Mutating a nanobody against an archaeal Holliday junction resolvase

The target was an archaeal Holliday junction resolvase, an enzyme that cuts four-way DNA junctions. Its binding site combined a helical patch with neighbouring strands.

Target sequence: MVKAIENYFLRNYDVSRMTMAEATDLRFKRPDLLFIQARRDCLHVIEVESTISRAFSDHHGFKQLSKYKGNYKWLALPYDEYLKAPERVDRECNRRGIGLILVSGIKHLRVWEEIQPTYRRGDFLRYYPEAEQEWYE

Starting nanobody: QVQLQESGGGLVQAGGSLRLSCAASGSISSFIYTGWYRQAPGKEREFVAAIFGDGSTMYADSVKGRFTISRDNAKNTVYLQMNSLKPEDTAVYYCAVTPGFLRSRFYWGQGTQVTVSS

Here is the predicted structure of the unmutated complex.
Amino acid sequence: MVKAIENYFLRNYDVSRMTMAEATDLRFKRPDLLFIQARRDCLHVIEVESTISRAFSDHHGFKQLSKYKGNYKWLALPYDEYLKAPERVDRECNRRGIGLILVSGIKHLRVWEEIQPTYRRGDFLRYYPEAEQEWYE
Amino acid sequence: QVQLQESGGGLVQAGGSLRLSCAASGSISSFIYTGWYRQAPGKEREFVAAIFGDGSTMYADSVKGRFTISRDNAKNTVYLQMNSLKPEDTAVYYCAVTPGFLRSRFYWGQGTQVTVSS
Repeated sequence: MVKAIENYFLRNYDVSRMTMAEATDLRFKRPDLLFIQARRDCLHVIEVESTISRAFSDHHGFKQLSKYKGNYKWLALPYDEYLKAPERVDRECNRRGIGLILVSGIKHLRVWEEIQPTYRRGDFLRYYPEAEQEWYE
Repeated sequence: QVQLQESGGGLVQAGGSLRLSCAASGSISSFIYTGWYRQAPGKEREFVAAIFGDGSTMYADSVKGRFTISRDNAKNTVYLQMNSLKPEDTAVYYCAVTPGFLRSRFYWGQGTQVTVSS
């Protein structure tokens, strides 16, 4: 699922840099995907959850995303999990300004943007030292 | 633009059966998803069962083996066969459809009451 989301963004966005985020601080769980469009203030942070239950848990999904720094924040879910509670997911995405990526299929995954995230002004790339170093290279 | 009409709800004894119907204003074979949801008082609406455009099905764990979703394209109707009903199945049952993947839009019916007495 993570690889399909990565490929989707590479095809559909002008991505200047993409990386798997690595834990650089023992206080943070790393986001699953981190990418930058043509400007350093277009930092996208993506958390991928396999279940609705994880998406709403205290240590995963929406709550974990609220702690991450980024200009755009996304939750990615399997479509069949989203369908278990679509109104609840939609409400939480809209309330937090978090975008929603859905993934459907088994062998040939389909990926799409269901909800657009809100833009958060700021220079957030500095919180991801490895990604910031790669940006200048 | 899509209108849904649920029917087949009612009062039934525990262990009994009901068949719910969801009739749609458009062709149900053109929808990528038709699902049944239920809402008990004081609870959020929860997933029950679904049938996809390709005919594949999905069930909540709490209803597997007891409920069967099916589609009759000639009648433009999706059915939920509910067997071995339990009091915890008591809820208003809703059907919902989505016609496409791009910006999935849910069209909801008005609901039909199912009451299972012990």

Residues were numbered sequentially along each chain, not by an antibody scheme. All structures and binding outcomes were computed predictions, and none was measured.

On the target's helices, binder Tyr33, Phe52 and Phe106 gathered around Leu83, whose backbone was hydrogen-bonded to binder Tyr37. Binder Phe47 and Met58 lay against target Lys84 and Asp80, while binder Glu44 and Arg45 formed salt bridges with target Arg91 and Glu87. The binder's CDR3 loop reached the target's strands around Trp112 and Glu114. This nanobody served as the first lead.

1. F52W and F101Y came out far behind the starting design in the prediction. Binder Phe52, in CDR2, had rested on target Leu83, and Phe101, in CDR3, had sat among target Tyr79, Ser104, Arg110 and Trp112. The mutant could not be placed reliably. The larger ring or the added hydroxyl may have been hard to accommodate.

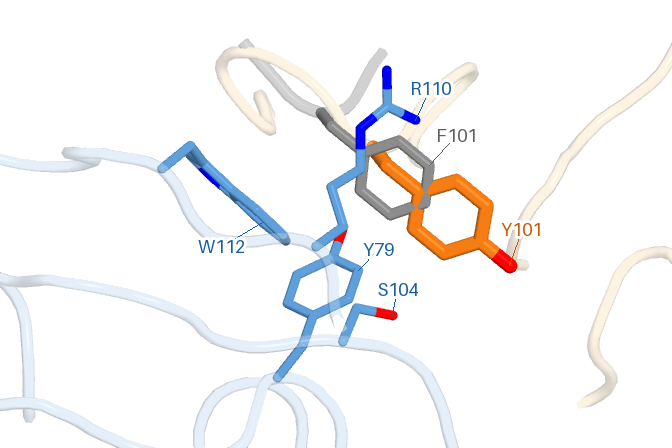
Binder F101Y beside target Tyr79, Ser104, Arg110 and Trp112, with the old side chain gray, the new one orange and target residues blue. Each close-up shows one of several predicted models, with close polar atoms joined by dashes; some don't hold up in repeat predictions, and the text doesn't count them.

2. With L102Y and F106G in CDR3, the modelled interface deteriorated sharply, leaving no dependable pose. Binder Leu102 had only grazed target Arg110, whereas Phe106 had covered target Tyr82, Leu83 and Pro86. Glycine removed that nonpolar cover, a plausible cause, although the bulkier residue at 102 could also have contributed.

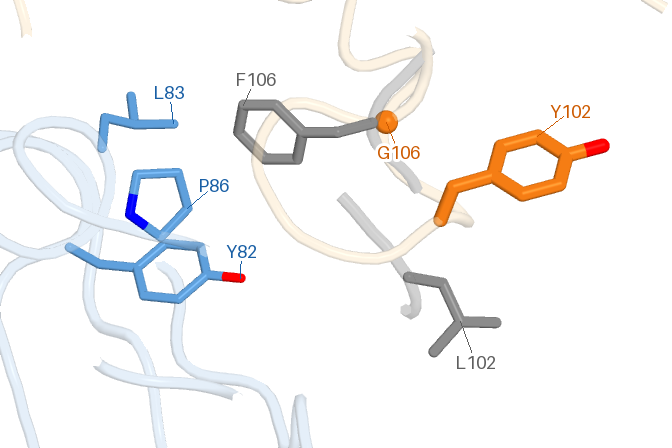
Binder F106G and L102Y laid onto the earlier design's pose, with target Tyr82, Leu83 and Pro86.

3. F52M and M58R, both in CDR2, greatly decreased predicted affinity. The original residues had contacted target Leu83 and Asp80, respectively. Arginine could in principle have paired with that aspartate, but no convincing complex emerged. Exchanging a rigid ring for a flexible chain, or adding a charge near target Lys84, may have been costly.

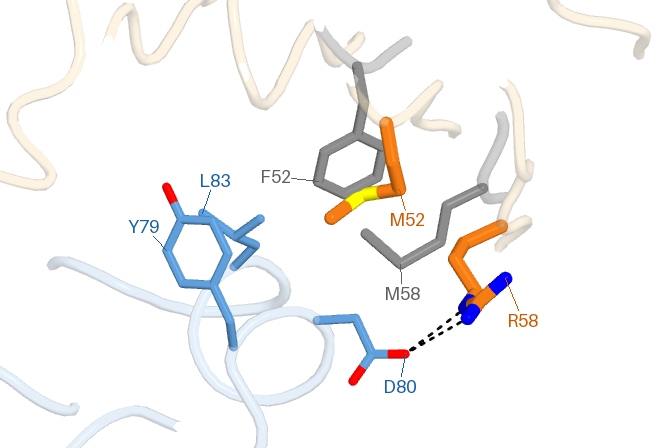
Binder F52M and M58R near target Tyr79, Asp80 and Leu83.

4. R103K and S104T in CDR3 improved the modelled interface, and this design became the current lead. Binder Arg103 had brushed target Trp112 and Glu114, whereas Lys103 hydrogen-bonded to the Glu114 backbone. Binder Thr104 kept serine's hydrogen bonds to Glu114 and added packing against target Tyr82, presumably through its extra methyl group. Either mutation could have supplied the gain, which came despite binder Tyr37 losing contact with target Pro86.

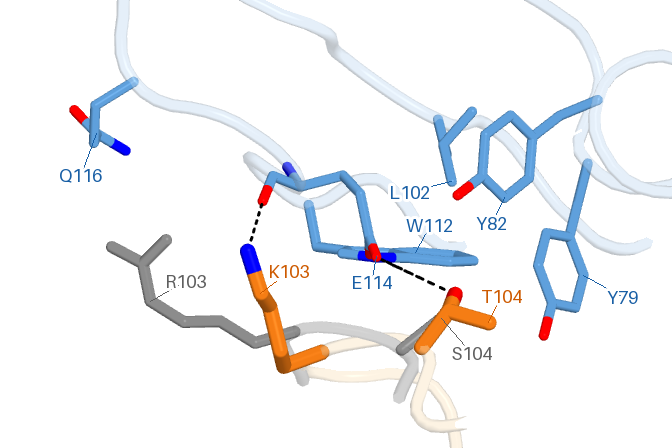
Binder S104T and R103K with target Tyr79, Tyr82, Leu102, Trp112, Glu114 and Gln116.

5. L102F and T104D fell well behind the current lead in the prediction, with no reliable placement. Binder Leu102 had lightly touched the target from Trp112 to Glu114 and at Arg110, while Thr104 had bonded to Glu114. Aspartate at 104 replaced a hydrogen-bond donor with a negative charge beside that glutamate. Repulsion seemed likely, but was not separated from any effect of the new ring.

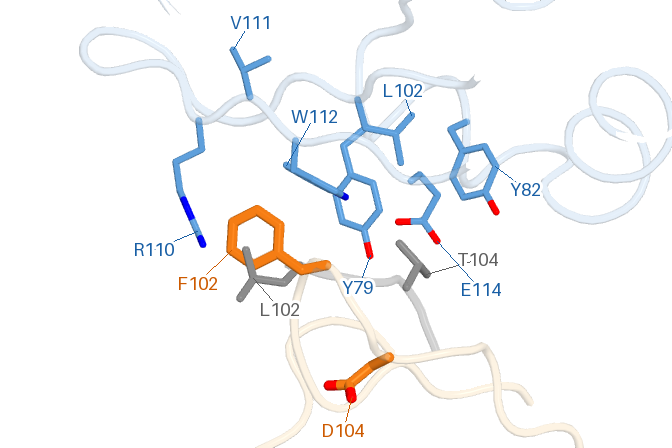
Binder L102F and T104D among target residues including Tyr82, Arg110, Trp112 and Glu114.

6. After F101Y and F106D, predicted affinity decreased steeply, and the binding geometry was uncertain. Binder Phe101 had nestled against target Tyr79 and the strands, and Phe106 against target Leu83 and Pro86. A carboxylate would be expected to suit that last, nonpolar pair poorly. F101Y had also been present in design 1, so it remained suspect too.

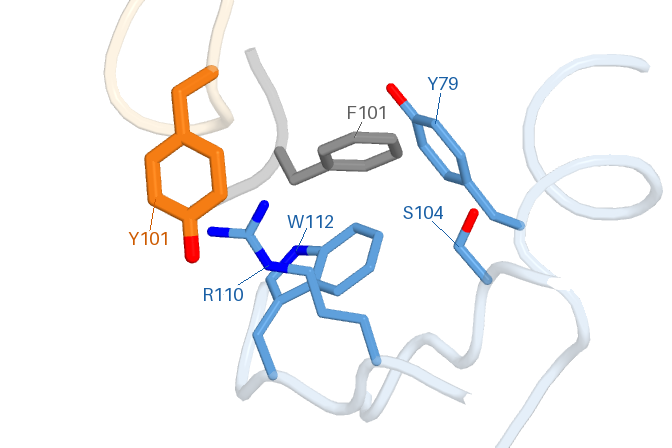
Binder F101Y laid onto the earlier design's pose, with target Tyr79, Ser104, Arg110 and Trp112.

7. T98V and G100Q in CDR3 came out ahead in the prediction, and both were carried forward. Binder Thr98 and Gly100 had each skimmed target Tyr79. Val98 lightly touched both Tyr79 and Leu83, while Gln100 made no persistent contact. Elsewhere, binder Thr104 gained a hydrogen bond to target Tyr79. With so little direct contact from the new side chains, a subtle adjustment of the loop was a possible explanation.

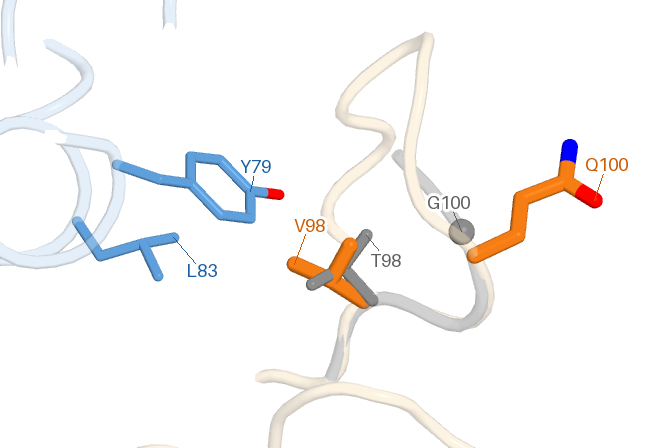
Binder T98V and G100Q beside target Tyr79 and Leu83.

8. F52Y and P99F left predicted affinity essentially unchanged, so neither was kept. Binder Tyr52 preserved the contact with target Leu83 and added a hydrogen bond to Asp80. Position 99, in CDR3, had no lasting target contact as either residue. Meanwhile, binder Ile32 lost its packing against target Tyr79, which may have offset the new bond.

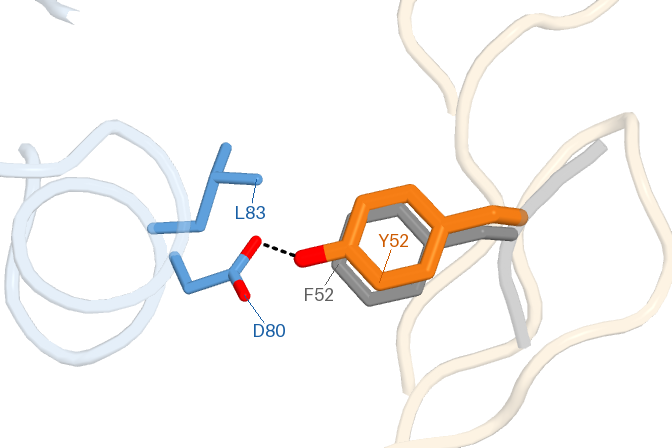
Binder F52Y with target Asp80 and Leu83.

9. Combining I32V with F52Y made the modelled interface deteriorate severely, and no trustworthy pose remained. Binder Ile32, in CDR1, had leaned on target Tyr79, and Phe52 on Leu83. Since F52Y had been tolerated in design 8, suspicion fell on the shorter valine or the combination. That design had also lost the Ile32 contact, however, so this contact alone could not readily explain the drop.

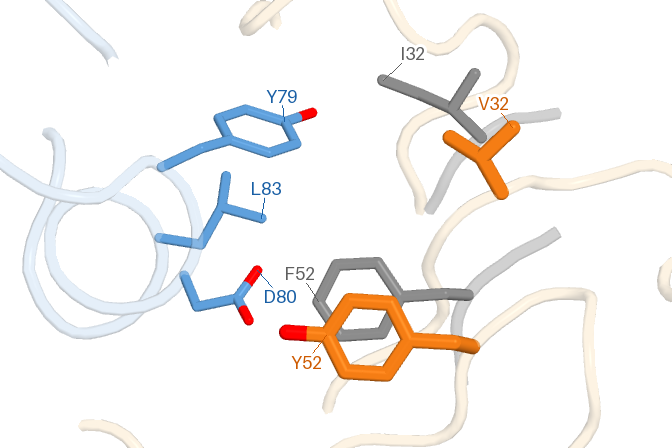
Binder F52Y and I32V near target Tyr79, Asp80 and Leu83.

10. Y33A and G53S put the design far behind in the prediction, without a settled binding mode. Alanine removed the CDR1 ring that had pressed against target Leu83. Binder Gly53, in CDR2, had made no regular target contact, but glycine permits backbone shapes that serine disfavors. Lost packing and a strained loop were both possible.

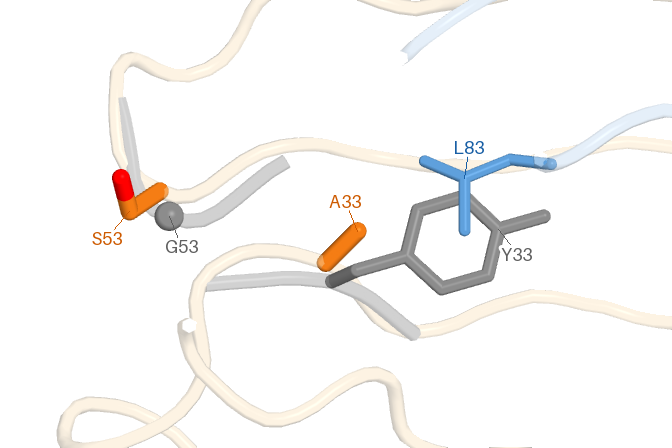
Binder Y33A and G53S laid onto the earlier design's pose, with target Leu83.

11. F52Y together with G53S produced a large decrease in predicted affinity. Of the two original residues, only Phe52 had engaged the target, at Leu83, and the mutant's contacts could not be assigned. G53S had now appeared in two heavy losses, which suggested a structural role for the glycine, although it was never tested alone.

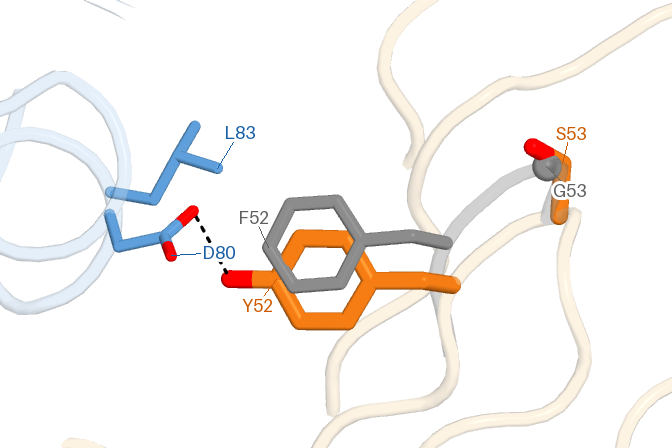
Binder F52Y and G53S beside target Asp80 and Leu83.

12. With T57I and L102V, the modelled interface deteriorated greatly and the binder's position became uncertain. Binder Thr57, in CDR2, had no stable target contact, while Leu102 in the current lead lay against target Trp112. Valine branches close to the backbone and might have disturbed CDR3 there, but an indirect effect of Ile57 was not excluded.

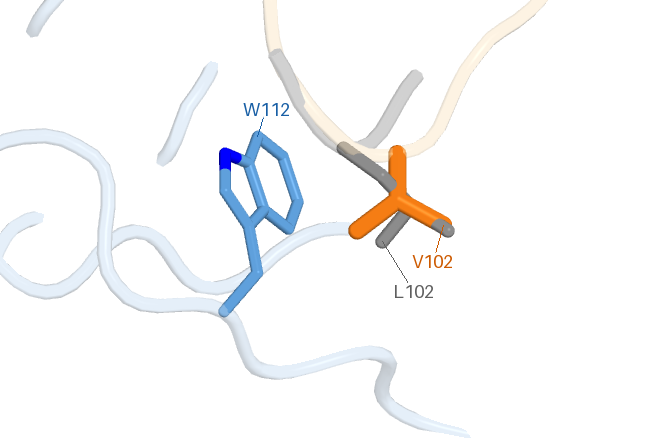
Binder L102V next to target Trp112.

13. V98S and L102I finished far behind the current lead in the prediction, though a pose was still obtained. Binder Ser98 lost valine's light contacts with target Tyr79 and Leu83. Ile102 only grazed target Arg110 and Trp112, where leucine had packed against the tryptophan. Binder Met58 also lost contact with target Lys84, and Thr104 its bond to target Tyr79, suggesting a loosening that spread beyond the mutated sites.

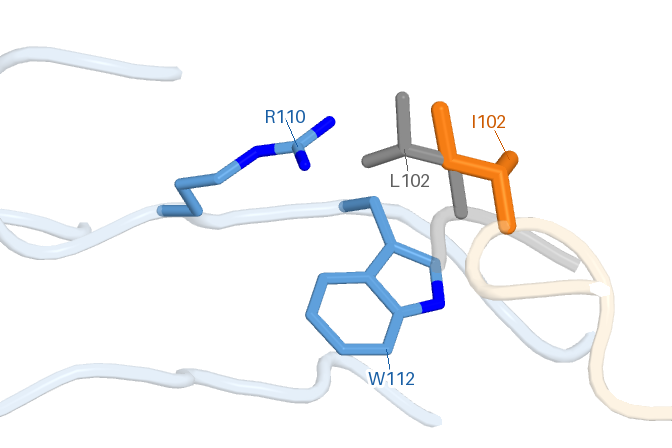
Binder L102I with target Arg110 and Trp112.

14. Y33L and V98M sharply decreased predicted affinity and yielded no credible complex. Binder Tyr33 had rested on target Leu83, with Val98 at the fringe of Tyr79 and Leu83. Both replacements were nonpolar, so hydrophobicity alone appeared insufficient. The flat ring at 33 or the compact side chain at 98 may have mattered for fit.

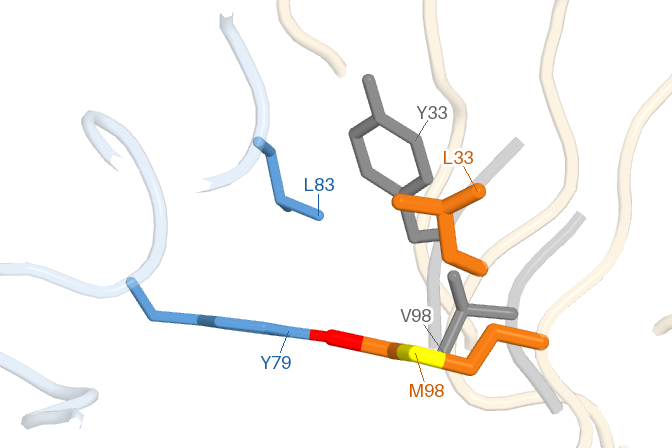
Binder V98M and Y33L near target Tyr79 and Leu83.

15. F31Y and L102G increased predicted affinity, making this design the current lead. Binder position 31, in CDR1, had no consistent target contact before or after. Gly102 gave up leucine's packing against target Trp112 and formed a backbone hydrogen bond to it instead. Removing the side chain may have let the loop settle against the strand, although a contribution from Tyr31 could not be ruled out.

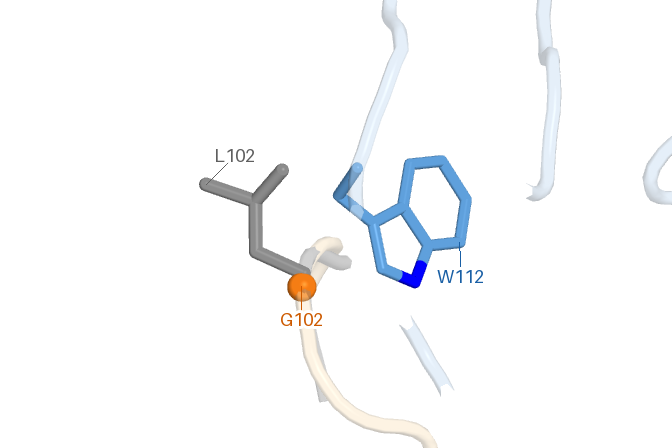
Binder L102G beside target Trp112.

16. Following Y33W and G102D, the modelled interface deteriorated drastically, and no pose could be trusted. Binder Tyr33 had contacted target Leu83, and the Gly102 backbone had bonded to target Trp112. Tryptophan may have crowded the helix, or aspartate may have restricted the loop and brought a charge against the target's aromatic ring.

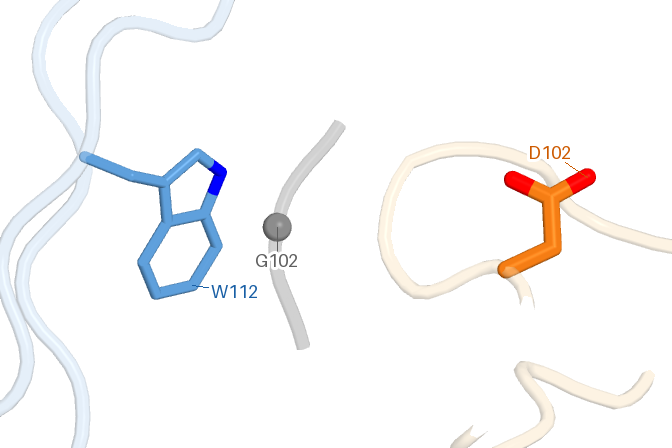
Binder G102D laid onto the earlier design's pose, with target Trp112.

Design 15 was the best overall, carrying F31Y, T98V, G100Q, L102G, R103K and S104T. It came out far ahead of the starting nanobody in the prediction, and its interface was modelled with moderate confidence.

Final nanobody: QVQLQESGGGLVQAGGSLRLSCAASGSISSYIYTGWYRQAPGKEREFVAAIFGDGSTMYADSVKGRFTISRDNAKNTVYLQMNSLKPEDTAVYYCAVVPQFGKTRFYWGQGTQVTVSS

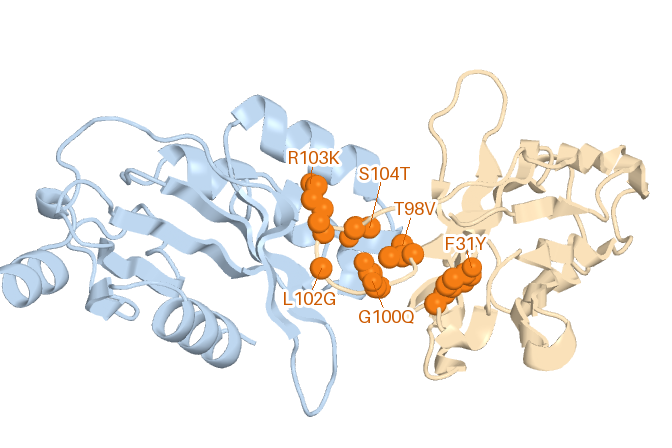
The whole final complex, with the target pale blue, the binder pale orange and side chains that differ from the start as orange spheres.

On the target's helices, the predictions favored aromatic cover around Leu83, supplied by binder Tyr33, Phe52 and Phe106, with tyrosine tolerated at 52 in one pairing. Binder Ile32 added nonpolar packing against target Tyr79, and Met58 against Asp80 and Lys84. The binder's framework contributed through Tyr37, Phe47 and the salt bridge from Glu44 to target Arg91, though these positions were never varied.

Along the strands, the predictions favored phenylalanine at binder position 101, followed by a run of hydrogen-bonding residues. Gly102 bonded through its backbone to target Trp112, and Lys103 to the backbone of target Glu114. Thr104 offered a small hydroxyl-bearing side chain, bonding to target Tyr79 and Glu114 while packing against Tyr82.

The predictions disfavored designs that removed the rings at binder positions 33, 52 or 106, put tryptophan at 33 or 52 or tyrosine at 101, shortened Ile32, or replaced Gly53 with serine. The same held for serine or methionine at 98, aromatic or beta-branched residues at 102, and aspartate at 102, 104 or 106. Because every design changed two residues, these preferences remained inferences from paired mutations.